Student: The target is a glutaredoxin-family arsenate reductase from Cytophagales.

Target sequence: MEFSNRQVTIFYKPEEKKDKNTYDLAMQLSEHILGIDVLKQKITETQLIEILNHLKRTPADLVDKSSDTYIKKYEGVDLTDDDWIKALTANPEMLFTPIVFFGKRGMLVDTPSRVLDLDPTHGFNDLKT

Starting nanobody sequence: QVQLVESGGGLVQAGGSLRLSCAASRRTNGLAIMAWFRQAPGKEREFVAKIASVFDTITYGDSVKGRFTISRDNAEYLVYLQMDSLKPEDTAVYYCAATQRYSDSSDPSYFAYWGQGTQVTVSS

Modelled complex:
């Protein structure tokens, strides 16, 4: 398949079950997976903006509202986009993960099996085979 | 783990062109950045160009901007450096480098994997 040579990039927290399961399912998209542990490789503001531009999302969309930091420090607070970017870079545990890219297609993965939708032929192949 | 193999070096007259290639082994899960560095005799290793596989973001060193073009094959781990309008100052050993670190840095210390280098000589 043409996609077997294309790299999958996953921004994730490897110890979280959802993220681990998403990583494992992403192996069906490509044999080449680059995992970026966001707790160890801190994402800069410039890098976060680049991710957001390719996702076509706002910084608030990347906030994990179940995280302890969000609940304790930011719940109920209305921040600007710029302030959210600063908050996310300062508090990497608050970043929603996994975030997965396959070529130009990117996704916030709330349910691990959704990662397979990054293959544009996924549903099409099921109907044809 | 990753092995990088450069090719395409050689002798060329000033004003000429060369194309370097770098292939990474398929034993890695993925790479974040592939880059070219060069080192002329008696000088420190100099950043030439890099391409990030995440978003295909390209950065050039100031001394080669406008003359050199980095590109990537559909195979993701095959990178080219097209060198046009070559000058005697471009004479150096050219190294392919790679890292799994997602970084904005062009500093050699951020790159974990290095090729053995290929000589480029530009005669006047």
């Amino acid at each position: 398949m043409e996609f077997s040579n294309r790299q999958v990039t996953i921004f994730y927290k490897p110890e979280e079950k959802k993220d681990k399961n998403t990583y494992d399912l992403a192996m069906q998209l490509s044999e080449h997976i680059l995992g970026i542990d966001v707790l160890k490789q801190k994402i800069t503001e410039t890098q976060l903006i680049e991710i957001l531009n390719h996702l076509k999302r706002t910084p608030a969309d990347l906030v994990d509202k179940s995280s302890d930091t969000y609940i304790k420090k930011y719940e109920g607070v209305d921040l600007t986009d710029d302030d959210w970017i600063k908050a996310l870079t300062a508090n990497p545990e608050m970043l929603f993960t996994p975030i997965v890219f396959f070529g130009k297609r990117g996704m916030l993965v709330d349910t691990p099996s959704r990662v397979l939708d990054l293959d544009p032929t996924h549903g099409f192949n099921d109907l044809k085979t | 783990q990753v092995q990088l193999v450069e090719s395409g070096g050689g002798l060329v007259q000033a004003g000429g062109s060369l194309r370097l290639s770098c292939a990474a082994s398929r034993r890695t899960n993925g790479l974040a950045i592939m880059a070219w560095f060069r080192q002329a005799p008696g000088k420190e290793r100099e950043f030439v160009a890099k391409i990030a596989s995440v978003f295909d973001t390209i950065t050039y060193g100031d001394s080669v901007k406008g003359r050199f073009t980095i590109s990537r094959d559909n195979a993701e781990y095959l990178v080219y450096l097209q060198m046009d309008s070559l000058k005697p100052e471009d004479t150096a050993v050219y190294y392919c480098a790679a890292t799994q670190r997602y970084s904005d840095s062009s500093d050699p210390s951020y790159f974990a994997y290095w090729g053995q280098g290929t000589q480029v000589t530009v005669s006047s």

Tutor: All structures and binding effects here are computed by a model rather than measured.

Student: Numbering each chain sequentially, the first candidate is F55→S in the binder's CDR2. F55 rests against the target's helical E50, I51 and H54, and strand residue F101. Does this make it a weaker binder?

Tutor: Yes, far weaker by prediction, with no reliable bound arrangement. Serine is small and polar, so it probably cannot replace the ring's hydrophobic contact. The starting design remains the reference.

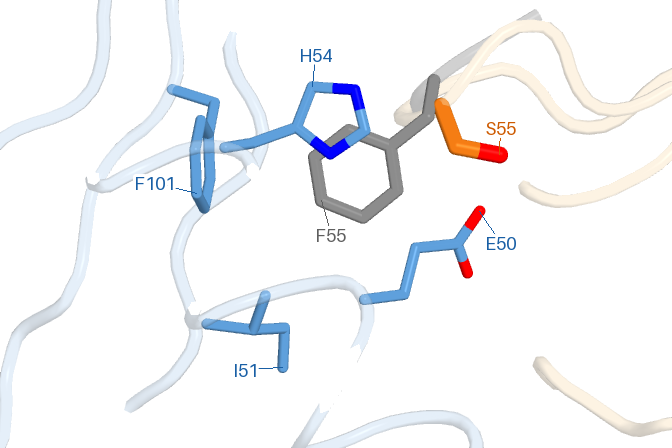
F55→S, overlaid on the earlier pose, near target E50, I51, H54 and F101, with old side chain gray, new orange and target residues blue. Dashes in these pictures mark polar contacts in a single prediction; the text counts only contacts that most of the models share.

Student: The binder's T28, in CDR1, grazes target H32, and its V54, in CDR2, sits against target T9. With T28→H/V54→I, is binding tightened or loosened?

Tutor: Greatly tightened, by the look of the prediction, so this becomes the reference. H28 lies against H32 and hydrogen-bonds to it through the backbone, while I54 keeps T9. In CDR3, Q100 now meets target L34, and D104 hydrogen-bonds to target T44 and Q47. Larger side chains may fit the target's strands more closely, but neither substitution can be credited alone.

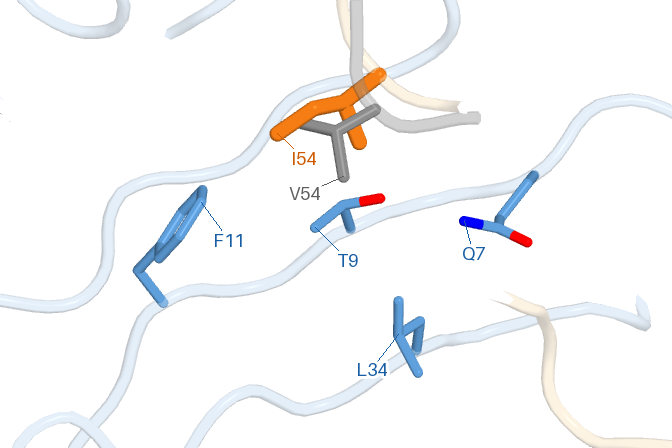
V54→I with target Q7, T9, F11 and L34.

Student: The binder's D104 has those hydrogen bonds and also leans on Q47. I'm curious whether D104→W leaves the target bound more firmly than the reference does.

Tutor: No, less firmly in the model. Tryptophan only brushes target Q47 and E50. Its bulky ring cannot accept hydrogen bonds as a carboxylate does, which probably explains the loss.

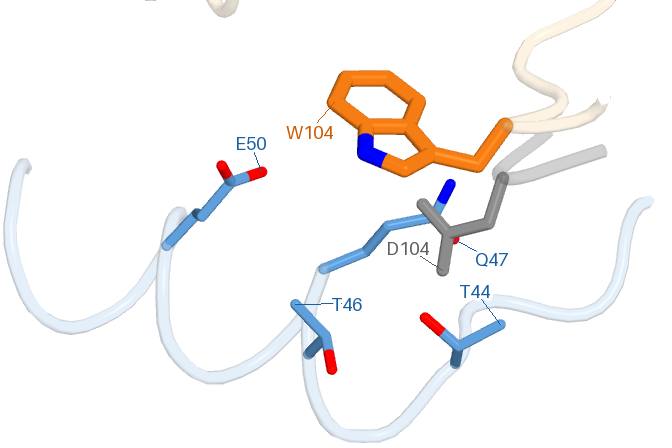
D104→W with target T44, T46, Q47 and E50.

Student: The binder's Q100 lies against target L34. What happens to binding with Q100→R?

Tutor: Predicted binding deteriorates sharply. Arginine still reaches L34, so the contacts don't explain it. A longer, charged side chain may be awkward beside a hydrophobic leucine.

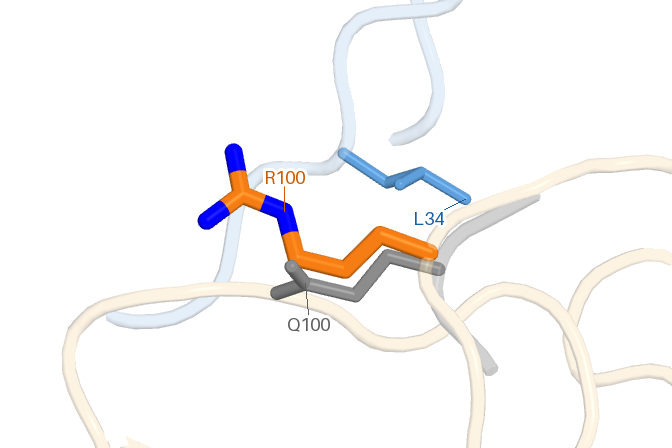
Q100→R with target L34.

Student: In CDR2, the binder's S53 hydrogen-bonds to Q7 in a target loop. How would S53→F change the interaction?

Tutor: It would strengthen it, the model suggests, and this is the new reference. F53 loses the hydrogen bond and hardly meets Q7, but the binder's I54 gains contact with target F101, and its framework Y77 settles against Q7. The benefit may be indirect, through the seating of nearby residues.

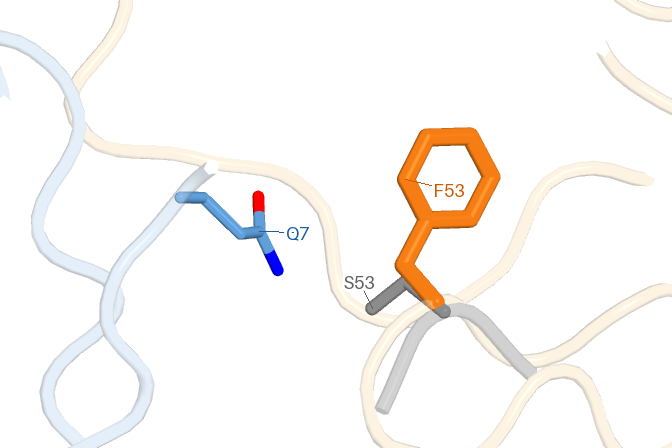
S53→F with target Q7.

Student: On this reference, the binder's Q100 still contacts target L34. Does Q100→R weaken binding here?

Tutor: Yes, it is predicted to be weaker. R100 keeps that contact, but the binder's N29 loses a backbone hydrogen bond with L34. Arginine may disturb the neighboring CDR1 where it pairs with the target's strand.

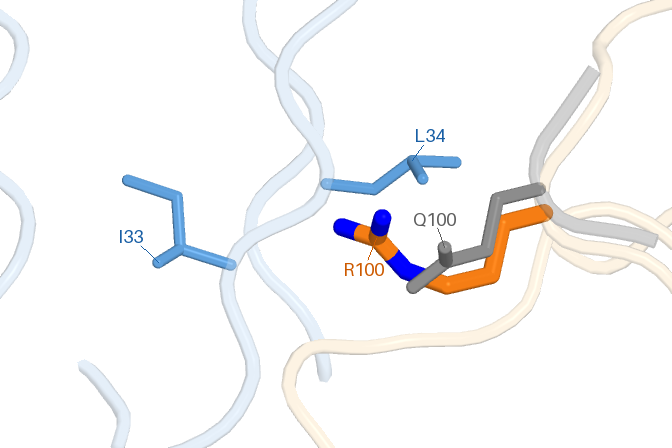
Q100→R with target I33 and L34.

Student: And with Q100→R/D104→W, replacing the binder residues that meet target L34 and bond to T44 and Q47, is binding tightened or loosened?

Tutor: Much loosened, going by the prediction. R100 stays against L34, while W104 just skims Q47 and makes neither hydrogen bond. Each substitution has been unfavorable alone, so both may contribute.

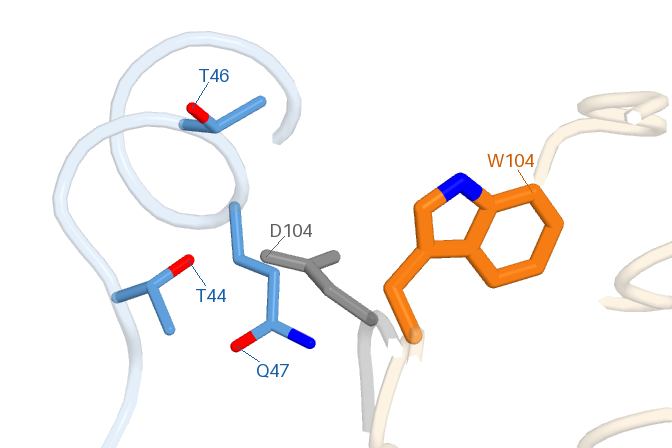
D104→W with target T44, T46 and Q47.

Student: The binder's H28 hydrogen-bonds to target H32 through its backbone. Would H28→G hold the target more firmly than the reference does?

Tutor: No, less firmly, as computed. Glycine keeps that bond, but the binder's N29 loses its backbone bonds with target I33 and L34, and its G30 pairs with I33 instead. Glycine's flexibility probably lets CDR1 slip along the strand, so a side chain can matter even where the backbone does the bonding.

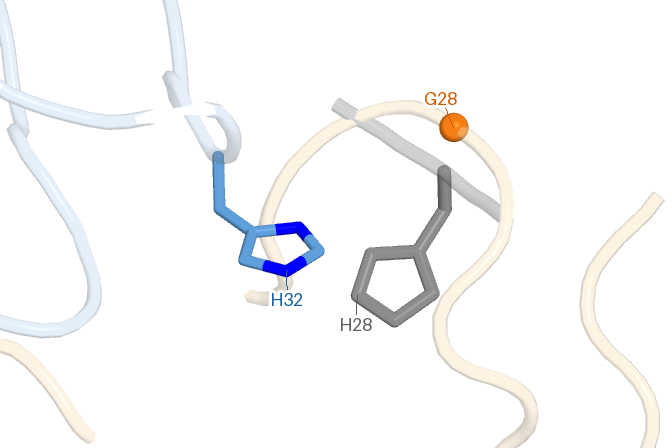
H28→G with target H32.

Student: The binder's N29 pairs backbone to backbone with target I33 and L34, while its F53 lightly touches Q7. What happens with N29→Q/F53→M?

Tutor: Binding probably deteriorates, and the predicted drop is large. Q29 merely grazes I33, and the binder's G30 again bonds to I33 instead. M53 stays marginal at Q7. The disrupted strand pairing is a plausible cause, though the two substitutions aren't tested separately.

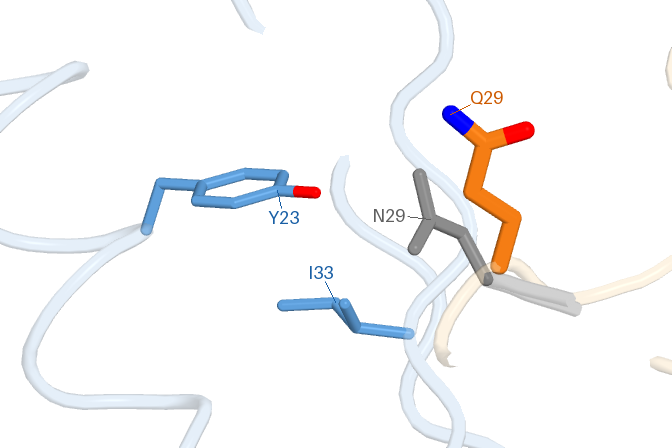
N29→Q with target Y23 and I33.

Student: The binder's I54 now contacts target T9, F11 and F101, and its F55 contacts target E50, I51, H54 and F101. How would I54→V/F55→K change the interaction?

Tutor: It would weaken it severely in the model, which finds no dependable way to place the binder. Valine shortens one hydrophobic side chain, and lysine puts a charge where the ring was. I suspect lysine more, since the starting design docks with valine and serine at 55 also loses the pose, but this pair doesn't isolate it.

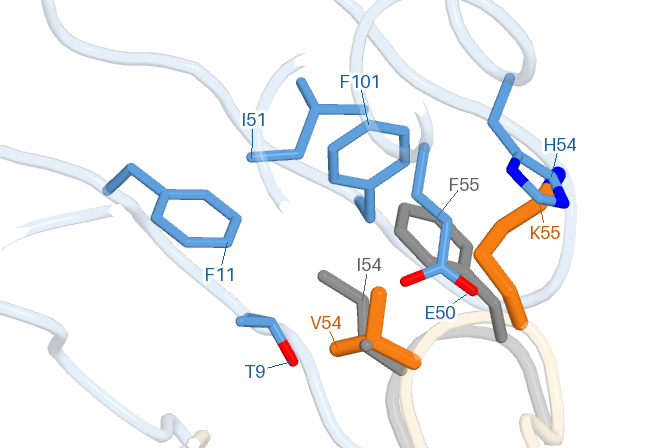
I54→V/F55→K, overlaid on the earlier pose, with target T9, F11, E50, I51, H54 and F101.

Student: In CDR3, the binder's Y102 nestles against target F11, I36, I43 and Q47, with a backbone hydrogen bond to Q41. Does Y102→T make a weaker binder?

Tutor: Yes, weaker by prediction. Threonine keeps I36 and Q41 and hydrogen-bonds to Q47, but loses F11 and I43. The binder's D104 also lets go of Q47. A small side chain apparently cannot span this largely hydrophobic patch.

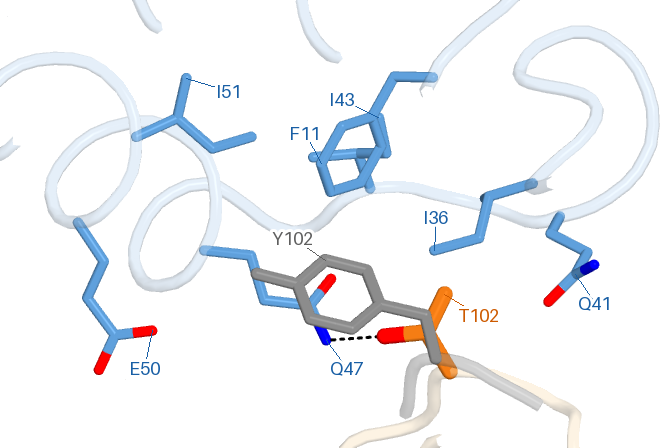
Y102→T with target F11, I36, Q41, I43 and Q47.

Student: In CDR1, the binder's R26 hydrogen-bonds to target N5, and its G30 sits lightly by target Q7, H32 and L34. With R26→Y/G30→E, is binding tightened or loosened?

Tutor: Loosened a great deal, judging by the model. Y26 finds no lasting contact, and E30 only brushes Q7 and L34. The binder's H28 and N29 lose their backbone bonds to target H32, I33 and L34. The loop may need glycine's small size or unusual backbone angles, though losing arginine could matter too.

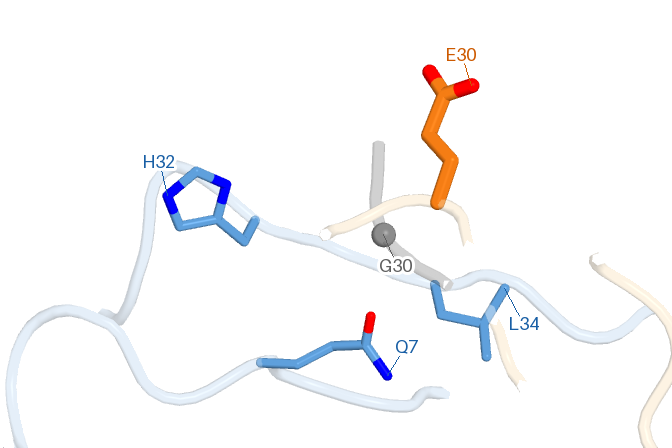
G30→E with target Q7, H32 and L34.

Student: The binder's R101, in CDR3, scarcely contacts target Q41. I'd like to know whether R101→N leaves the target bound more firmly than the reference does.

Tutor: Yes, more firmly in the prediction, and it becomes the reference. N101 touches Q41 just as lightly, so the contacts offer no explanation. Removing a positive charge near the target's lysine-containing loop might help, but that is conjecture.

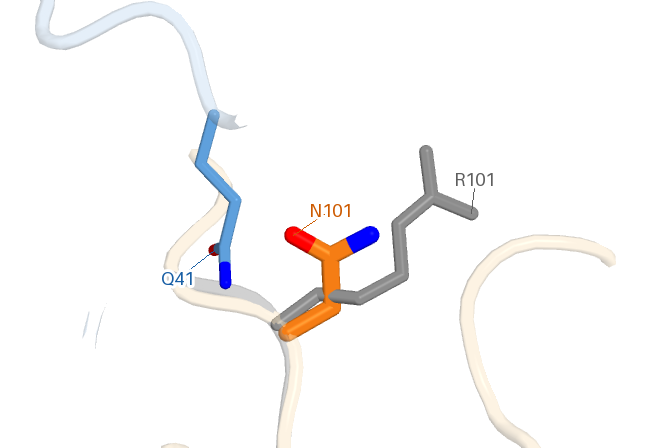
R101→N with target Q41.

Student: With N101 in place, the binder's D104 still bonds to target T44 and Q47. What happens now with D104→W?

Tutor: Predicted binding deteriorates. W104 loses both bonds and only skims Q47. The binder's Y102 gains a backbone hydrogen bond to Q47, but that apparently doesn't replace what aspartate supplies.

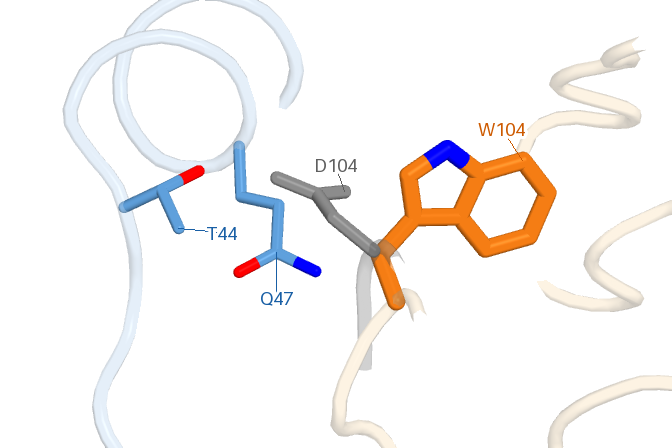
D104→W with target T44 and Q47.

Student: The binder's Q100 remains against target L34. How would Q100→R change the interaction beside N101?

Tutor: It would weaken it, according to the model. R100 keeps L34, and the binder's H28 even gains contact with target H32. No loss of strand pairing appears this time, so that cannot be the general explanation, and the cause stays uncertain.

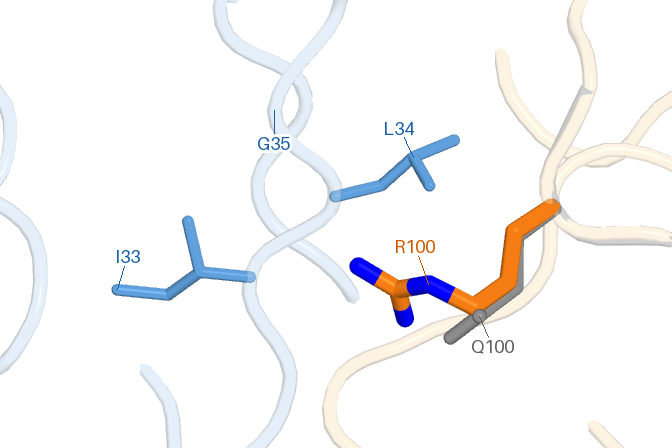
Q100→R with target I33, L34 and G35.

Student: Here the binder's Y102 contacts target F11, I36 and Q47, and its backbone bonds to Q41. Does Y102→D weaken binding?

Tutor: Yes, the prediction is far weaker. Aspartate keeps I36 and makes backbone hydrogen bonds to Q41 and Q47, but F11 is lost, as is the bond from the binder's D104 to Q47. As with threonine, the missing ring probably matters, and a charge beside hydrophobic residues may add to the cost.

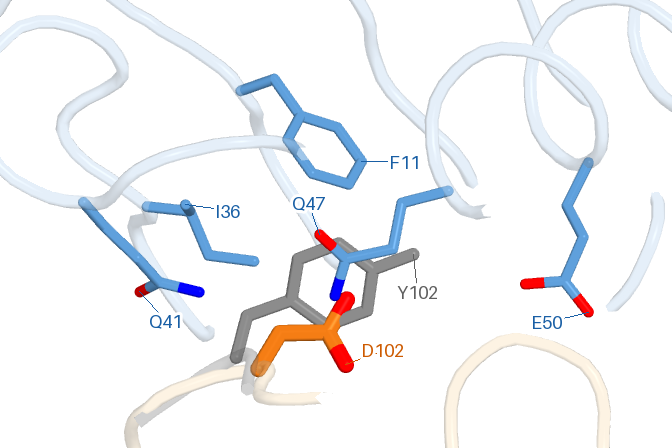
Y102→D with target F11, I36, Q41, Q47 and E50.

Student: On this reference, the binder's Q100 meets target L34 and its D104 bonds to T44 and Q47. With Q100→R/D104→W, is binding tightened or loosened?

Tutor: Loosened, as modelled. R100 retains L34 and the binder's H28 gains contact with target H32, but W104 gives up both hydrogen bonds. Each substitution is unfavorable alone on this reference, and neither appears to rescue the other.

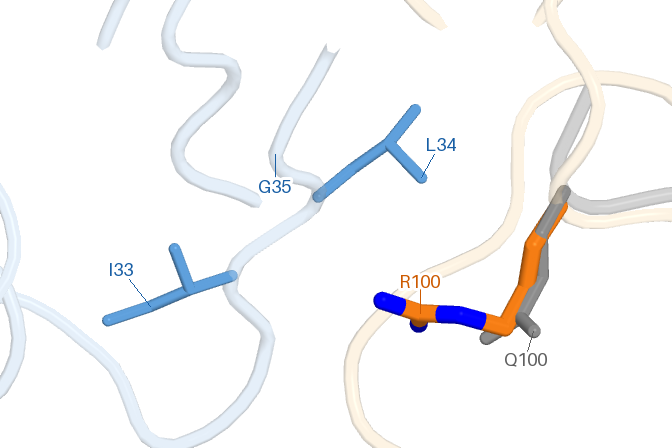
Q100→R with target I33, L34 and G35.

Student: Which design is best overall, and what does this target want?

Tutor: The best carries T28→H/S53→F/V54→I/R101→N. It is predicted to bind far better than the start, with a confidently modelled interface.

Final sequence: QVQLVESGGGLVQAGGSLRLSCAASRRHNGLAIMAWFRQAPGKEREFVAKIAFIFDTITYGDSVKGRFTISRDNAEYLVYLQMDSLKPEDTAVYYCAATQNYSDSSDPSYFAYWGQGTQVTVSS

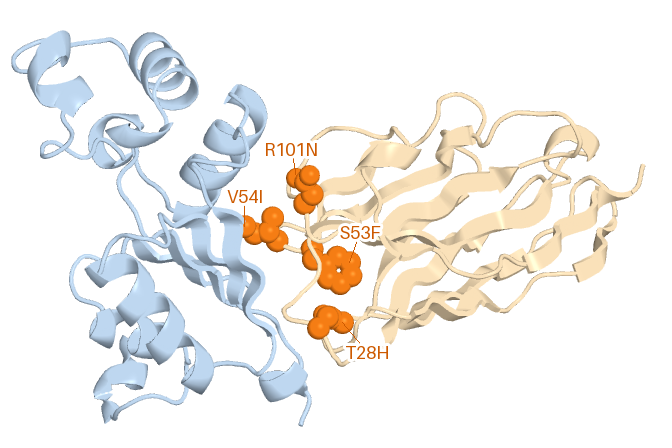
The final complex, with target pale blue, binder pale orange and side chains that differ from the start as orange spheres.

Tutor: The predictions favor aromatic rings at two binder positions: F55 against target E50, I51, H54 and F101, and Y102 against F11, I36 and Q47. The binder's I54 adds hydrophobic contact with T9, F11 and F101, while its D104 offers a small hydrogen-bond acceptor to T44 and Q47.

They also favor a CDR1 whose backbone pairs with target H32, I33 and L34, as it does with H28, N29 and G30. The binder's R26, L31, T57, A75 and Y77 add hydrogen bonds to target N5, Q7 and E50, though none is tested alone. Phenylalanine at binder position 53 and asparagine at 101 are preferred despite little direct contact, as is glutamine over arginine at 100.

In the binder, the predictions argue against small or charged replacements for F55 and Y102, tryptophan at 104, arginine at 100, and CDR1 substitutions such as glycine at 28 that unsettle the strand pairing.